# Designing an antibody Fv against an Asgard chagasin-domain protein

The target is the proteinase inhibitor I42 chagasin domain-containing protein from the Asgard group.

Target sequence: MKPPTELIDVEWKTESEREFRVGDVFRLRFHRHGSVGEDAEVEVSDTEVISHEQTETKYLHPERMKPGWSGGDAERGYWTFKAKKPGTATITVRVLFRFEVESEHQVEITVVE

Starting Fv, numbered sequentially along each chain: VH: QVQLQESGPGLVKPSETLSLTCTVSGFSVSDYELHWVRQAPGKGLEWLGVIYYGGYGFYNTPFTSRLTISVDTSKNQFSLKLSSVTAADTAVYYCAREYQSAIAHWGQGTLVTVSS VL: EIVLTQSPDFQSVTPKEKVTITCRASQSVGYDLHWYQQKPDQSPKLLIKHISQLQSGIPSRFSGSGSGTDFTLTINSLEAEDAATYYCQQGYDVLYTFGQGTKLEIK

This is the structural model for those sequences.
Amino acid sequence: MKPPTELIDVEWKTESEREFRVGDVFRLRFHRHGSVGEDAEVEVSDTEVISHEQTETKYLHPERMKPGWSGGDAERGYWTFKAKKPGTATITVRVLFRFEVESEHQVEITVVE
Amino acid sequence: QVQLQESGPGLVKPSETLSLTCTVSGFSVSDYELHWVRQAPGKGLEWLGVIYYGGYGFYNTPFTSRLTISVDTSKNQFSLKLSSVTAADTAVYYCAREYQSAIAHWGQGTLVTVSS
Amino acid sequence: EIVLTQSPDFQSVTPKEKVTITCRASQSVGYDLHWYQQKPDQSPKLLIKHISQLQSGIPSRFSGSGSGTDFTLTINSLEAEDAATYYCQQGYDVLYTFGQGTKLEIK
Repeated sequence: MKPPTELIDVEWKTESEREFRVGDVFRLRFHRHGSVGEDAEVEVSDTEVISHEQTETKYLHPERMKPGWSGGDAERGYWTFKAKKPGTATITVRVLFRFEVESEHQVEITVVE
Repeated sequence: QVQLQESGPGLVKPSETLSLTCTVSGFSVSDYELHWVRQAPGKGLEWLGVIYYGGYGFYNTPFTSRLTISVDTSKNQFSLKLSSVTAADTAVYYCAREYQSAIAHWGQGTLVTVSS
Repeated sequence: EIVLTQSPDFQSVTPKEKVTITCRASQSVGYDLHWYQQKPDQSPKLLIKHISQLQSGIPSRFSGSGSGTDFTLTINSLEAEDAATYYCQQGYDVLYTFGQGTKLEIK
């Protein structure tokens, strides 16, 4: 029986390069707070080399999302990716404030067999 | 080398505010999730809260009304303020840096005693 | 809140023996389960992240396993320097929690 794939996080604010093998699964952590205009976006330059598998978020204050309440919608999130084919792709993370790009970060991913 | 070091008063009077600073080196406070964890004498580890790289603090439920975590990027520091302290807040306080949902790098800890 | 319950709370062990410490989560924590060692008067040290990933500089006699809600830290052939308190921690939920700790002493 195959062991589980290891979970790997990429620190995209400080890393500019990473190497993976075909089949590796990795995550980028992000934060957003939509009601105050804070958001984040991700883009992959070559989706045949790296595929975006999932975006998952959790509210920091889920009790404030109930009907009749007002409050923060701050979220902790993960973008999960899979290395599909040998090659090179760039993951670009854009941090936004009020729909304007505030900063942009790139991680060059090399996939090897 | 990644390093974190706590500083602040070791003795705080009841009802006052406990204030600690974590000075870091080897990384920027703006690039990581940064945590405070405490340990009462003879007890286990208690997670207090985190500040996300965007400056947003999130605190453990018992502390939501009393705890503030903040960042000073110009000094490469982050801080803890815990208001209205009692003897139950006597503990060693650790600042720490997260890596991959684990708390990978820890300061040496500083004992804060709450006493009259 | 995700509660982590460790077992046992305390164990007195003989050198060279195998030690097993368990951590049970009140709900699934995926892969976000980590182990720490804390020696007296020292900061906690990360031993294992994401269930089984041994950290650099940690002896190979330490290993981790498990899935979902049930996790195990194993010390194969205990050494005297391993006398410490061990904690599990989950980072799956936004509210991080620690187990209550397991203290190991040498007989």

All structures and effects described here are computed predictions, and none has been confirmed by experiment.

## CDR-H3 and the light-chain loops

Problem: What does heavy E98A, in CDR-H3, do to the starting design?

Solution: It is predicted to destabilize the complex greatly. Heavy Glu98 forms a salt bridge with target Arg29, and with alanine the Fv cannot be placed reliably. Losing a negative partner for the arginine is the likely cause.

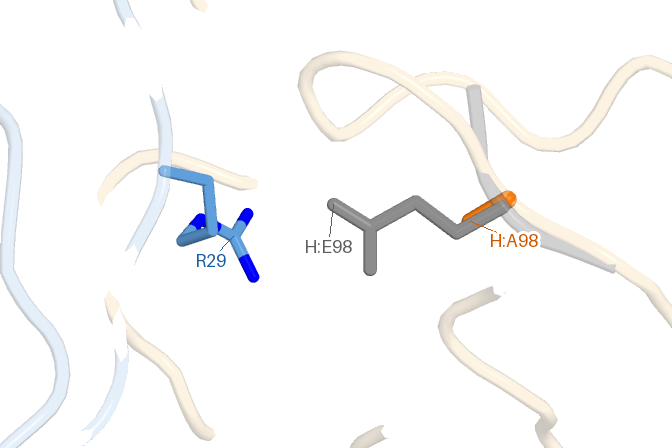
Heavy E98A is overlaid on the earlier pose, with the old side chain gray, the new one orange and target Arg29 blue. Dashes in these pictures mark polar contacts in a single prediction; the description keeps to bonds found in a majority of the models.

Problem: How does light D32A, in CDR-L1, fare?

Solution: The variant comes out far behind in the prediction. Light Asp32 pairs with target Arg27, whereas alanine has no charge to offer, and the modelled pose becomes uncertain. This arginine, too, seems to need an acidic partner.

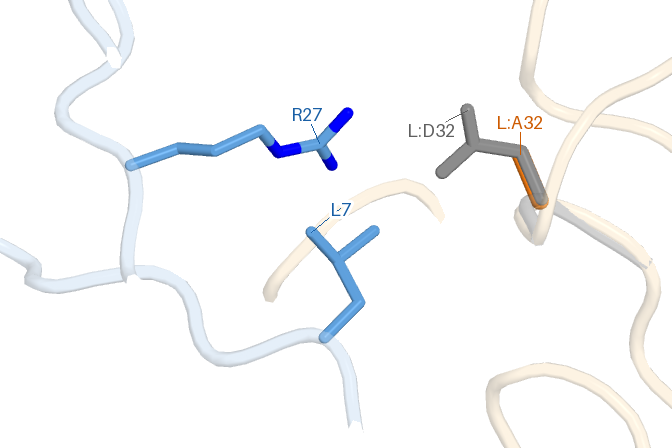
Light D32A is overlaid on the earlier pose beside target Leu7 and Arg27.

Problem: What follows from light D93N, which turns an acid into an amide in CDR-L3?

Solution: A large predicted loss follows, with no dependable pose. Light Asp93 hydrogen-bonds to target Arg76 through its own backbone, which asparagine shares, so that contact does not explain the result. Negative charge near the arginine may matter.

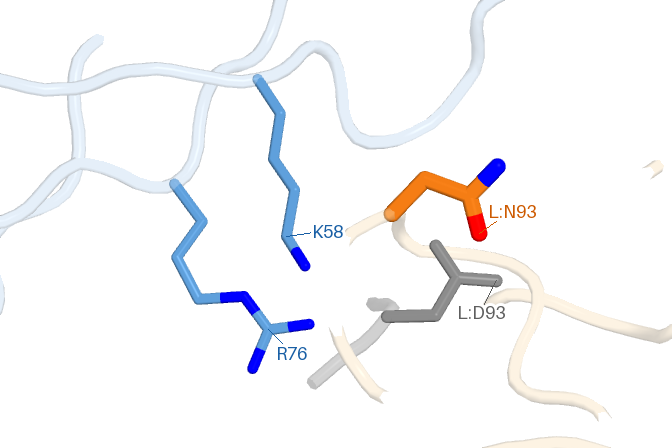
Light D93N is shown with target Lys58 and Arg76.

Problem: How does the complex respond to light H50W in CDR-L2?

Solution: The substitution is predicted to be very harmful. Light His50 rests against target Leu7, while the tryptophan variant has no clear placement. The larger ring may not fit, or may lack a polar interaction that histidine can supply.

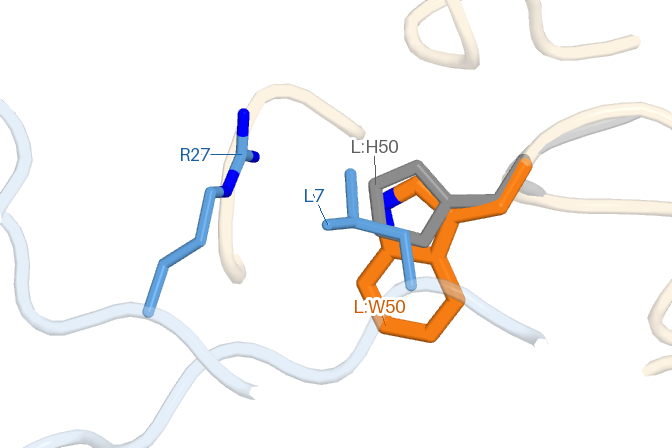
Light H50W is superimposed on the earlier pose near target Leu7 and Arg27.

Problem: What happens when heavy S101G removes a small side chain from CDR-H3?

Solution: The prediction puts this variant far behind. Heavy Ser101 only grazes target Arg27, Arg29 and Tyr78, which hardly accounts for the uncertain pose with glycine. Perhaps the added flexibility unsettles the loop that carries heavy Glu98.

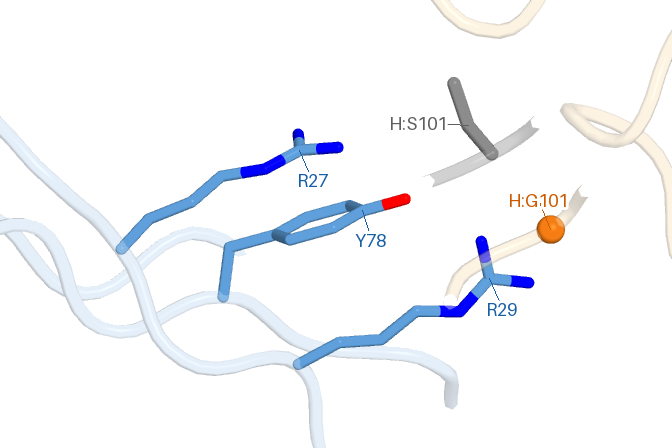
Heavy S101G appears with target Arg27, Arg29 and Tyr78.

Problem: And what does heavy S101W do at the same position?

Solution: It also brings a large predicted loss. Serine's glancing contacts give way to an unreliable pose, possibly because tryptophan crowds the nearby target arginines. Together, the two variants suggest a place for a small residue less flexible than glycine.

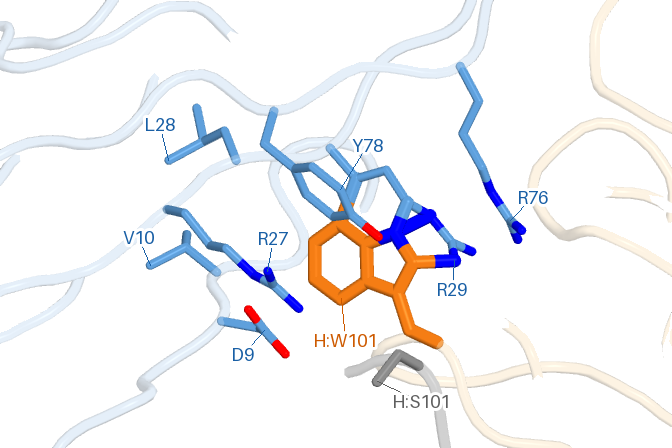
Heavy S101W is drawn among target residues including Asp9, Arg27, Arg29, Arg76 and Tyr78.

Problem: What is the effect of light D32E, which lengthens an acid in CDR-L1?

Solution: In this design it is predicted to be strongly destabilizing. The charge remains, but the pose is too doubtful to show whether the salt bridge to target Arg27 survives. The extra methylene may be hard to accommodate in these particular surroundings.

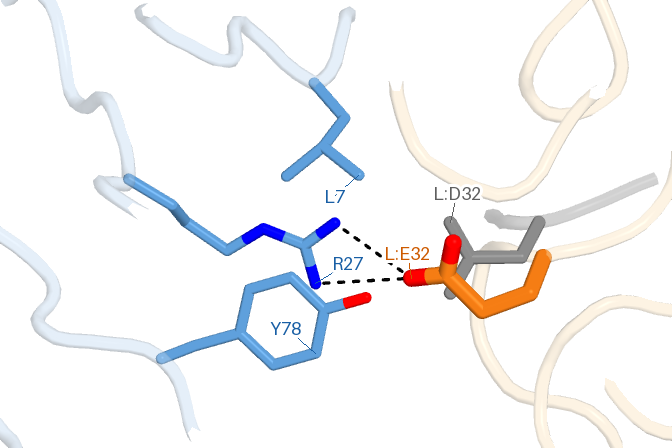
Light D32E is shown beside target Leu7, Arg27 and Tyr78.

Problem: Where does light Y31Q, next door in CDR-L1, come out?

Solution: It falls far behind in the prediction, so the starting design is still the running best. Light Tyr31 lies against target Pro4 and Leu7, and the glutamine variant finds no convincing pose. A flexible amide probably covers these nonpolar residues less well than a ring.

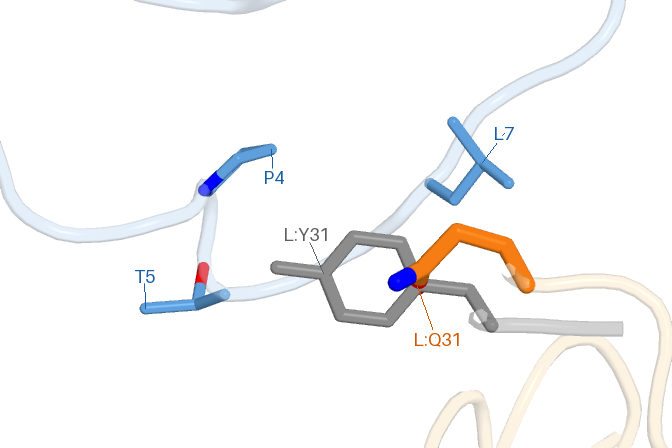
Light Y31Q appears with target Pro4, Thr5 and Leu7.

## CDR-H1 and CDR-L3

Problem: What comes of heavy E33D, which shortens an acid in CDR-H1?

Solution: It is predicted to stabilize the complex greatly, and the variant becomes the running best. Heavy Asp33 keeps the salt bridge that glutamate makes with target Arg29 and adds a hydrogen bond to target His31. The shorter side chain seems to position its carboxylate for both partners.

Other contacts shift as well. Heavy Tyr99 now packs against target Asp9 and bonds to its backbone, while heavy Gln100 moves its hydrogen bond from the backbone of target Asp9 to that of Val10. Packing is lost between heavy Tyr52 and target Arg76, and between light His50 and target Leu7.

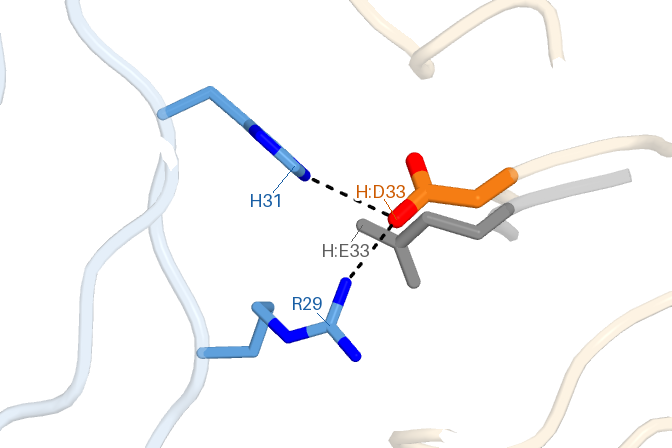
Heavy E33D is shown with target Arg29 and His31.

Problem: With heavy Asp33 in place, what does light G91N do in CDR-L3?

Solution: It gives a large predicted gain, and the running best now carries both substitutions. Light Asn91 makes the same backbone hydrogen bond to target Arg76 as glycine, so the direct contact does not explain the difference.

The changes lie in CDR-H3. Heavy Ser101 gains packing and a hydrogen bond with target Asp9, as heavy Tyr99 gives up its contacts there. Heavy Gln100 releases target Val10 and bonds through its own backbone to target Glu11. Asparagine may stiffen CDR-L3 or fill space, helping the neighboring loop settle.

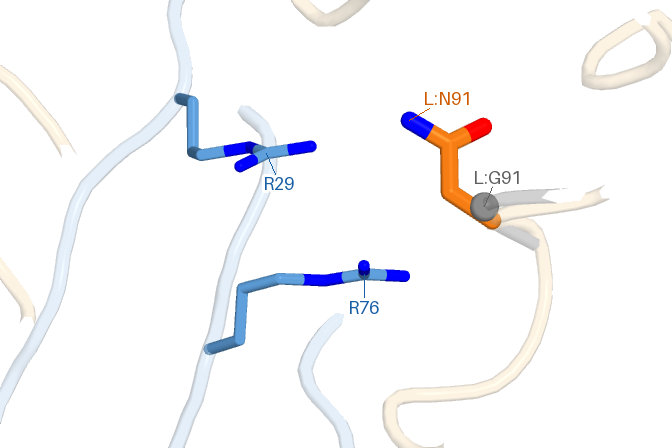
Light G91N is drawn beside target Arg29 and Arg76.

## CDR-H2 and CDR-H3

Problem: How does heavy Y53F, in CDR-H2, compare with the running best?

Solution: It comes out about level in the prediction and is not carried forward. Phenylalanine keeps tyrosine's packing against target Trp12, Lys13 and His31 but loses the hydrogen bond to the His31 backbone. The ring appears to matter more than the hydroxyl.

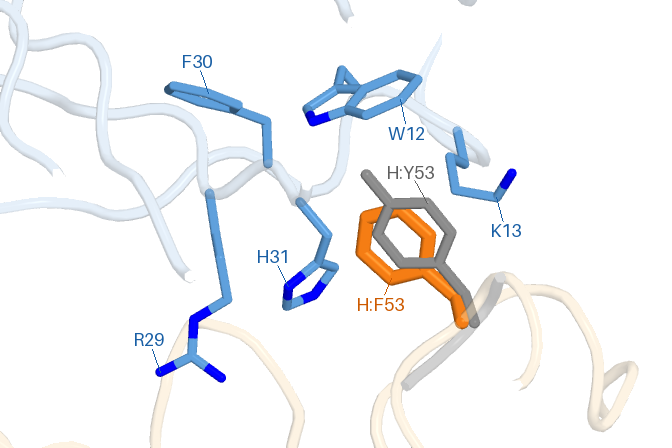
Heavy Y53F appears with target Trp12, Lys13, Arg29, Phe30 and His31.

Problem: What does heavy E98G do in CDR-H3?

Solution: This substitution is predicted to be very harmful. Glycine cannot form the salt bridge to target Arg29, and no trustworthy pose emerges. As with alanine, the missing carboxylate is the simplest explanation, and heavy Asp33 apparently cannot compensate.

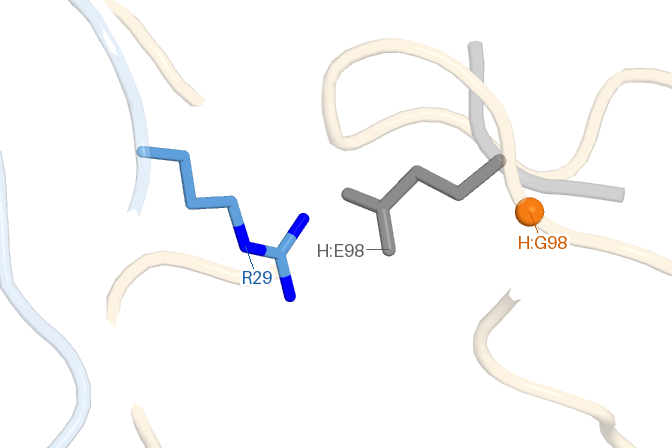
Heavy E98G is shown with target Arg29.

Problem: How does heavy Q100S fare, further along that loop?

Solution: It is predicted to be harmless but offers no advantage, so glutamine stays. Serine gives up the packing against target Asp9 and retains the hydrogen bond to target Glu11. That bond uses the heavy chain's backbone, which may be why a smaller side chain suffices.

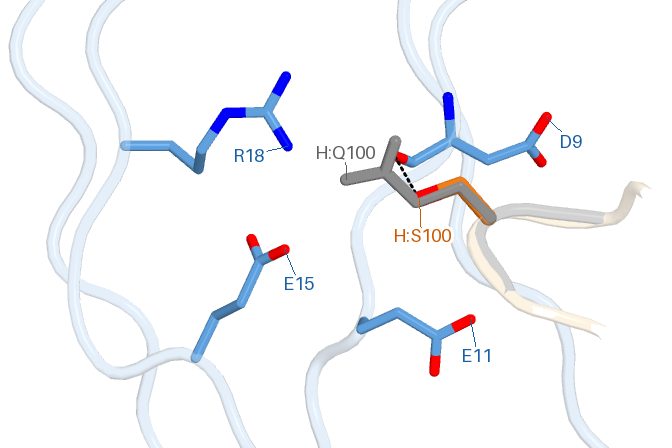
Heavy Q100S is drawn with target Asp9, Glu11, Glu15 and Arg18.

## CDR-L1 and CDR-H1

Problem: What does light D32E do alongside heavy Asp33 and light Asn91?

Solution: This time the predicted effect is neutral, and the running best is unchanged. Glutamate preserves the salt bridge to target Arg27. Light His50 trades a hydrogen bond to target Asp9 for packing against target Leu7, and heavy Ser101 loses its packing against that aspartate. The contrast with the earlier attempt suggests that the rearranged interface can absorb the longer acid, though neither retained substitution can be singled out as the reason.

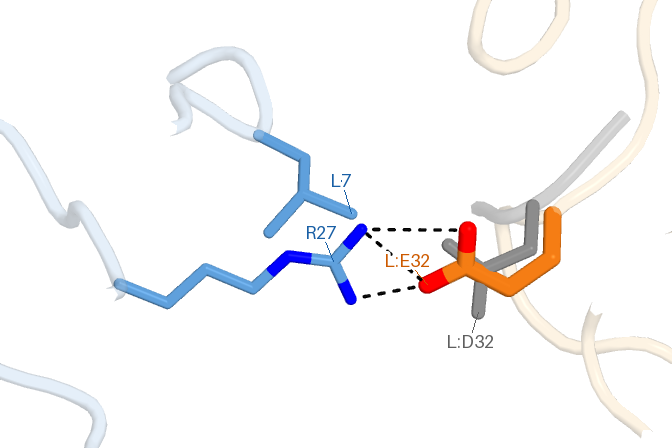
Light D32E appears beside target Leu7 and Arg27.

Problem: What results from heavy D31S in CDR-H1?

Solution: The prediction shows little change, and the substitution is not kept. Heavy Asp31 sits against target Lys13 and Thr14, while serine merely brushes these and target Glu11. This aspartate forms no salt bridge in the model, which may explain why its charge is dispensable.

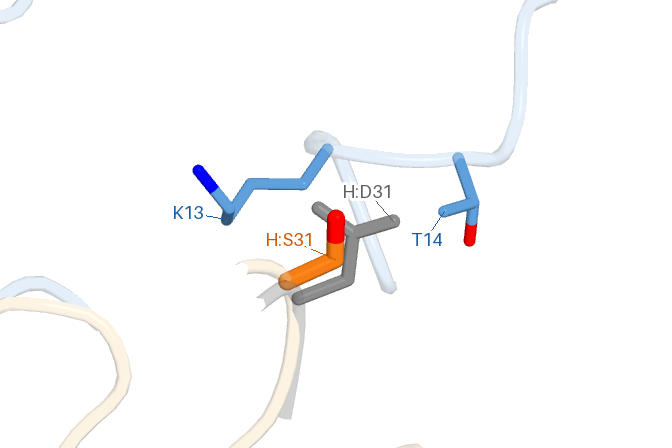
Heavy D31S is shown with target Lys13 and Thr14.

## The whole interface

The best design overall combines heavy E33D with light G91N and comes out far ahead of the start in the prediction, with a confidently modelled interface.

Final sequence: VH: QVQLQESGPGLVKPSETLSLTCTVSGFSVSDYDLHWVRQAPGKGLEWLGVIYYGGYGFYNTPFTSRLTISVDTSKNQFSLKLSSVTAADTAVYYCAREYQSAIAHWGQGTLVTVSS VL: EIVLTQSPDFQSVTPKEKVTITCRASQSVGYDLHWYQQKPDQSPKLLIKHISQLQSGIPSRFSGSGSGTDFTLTINSLEAEDAATYYCQQNYDVLYTFGQGTKLEIK

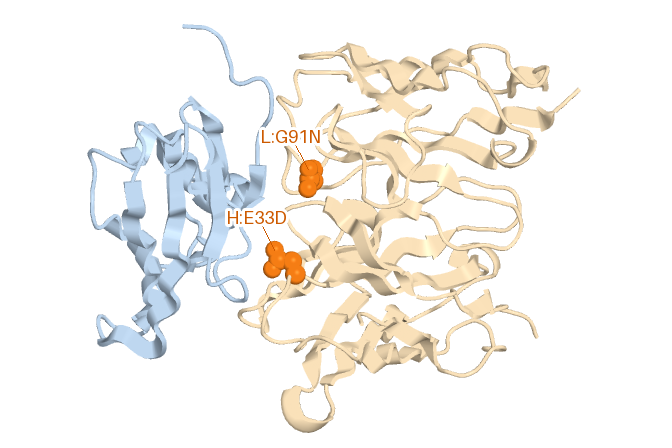
The final complex shows the target in pale blue and the Fv in pale orange, with the side chains from heavy E33D and light G91N as orange spheres.

The predictions favor acidic side chains facing target Arg29 and Arg27. Heavy Glu98 and Asp33 share Arg29, with aspartate much preferred over glutamate at heavy 33, where it also reaches target His31. Light 32 serves Arg27, and aspartate is the safer choice because tolerance of glutamate depends on the rest of the design. Target Arg76 is held by the CDR-L3 backbone, where asparagine is favored at light 91 and, at least in the starting design, aspartate at light 93.

Around these charges, the models favor tyrosine at light 31 over target Pro4 and Leu7, and accept either tyrosine or phenylalanine at heavy 53. Compact polar residues suit heavy 101 and light 50, where serine and histidine both bond to target Asp9. Heavy Tyr52, Tyr56 and Phe58 surround target Leu60, although no variant tests them. Heavy 31 and 100 each tolerate serine.

The changes to avoid, according to the predictions, are removing the acid at heavy 98 or light 32, neutralizing light 93, replacing the ring at light 31 with glutamine, putting tryptophan at light 50 or heavy 101, and reducing heavy 101 to glycine.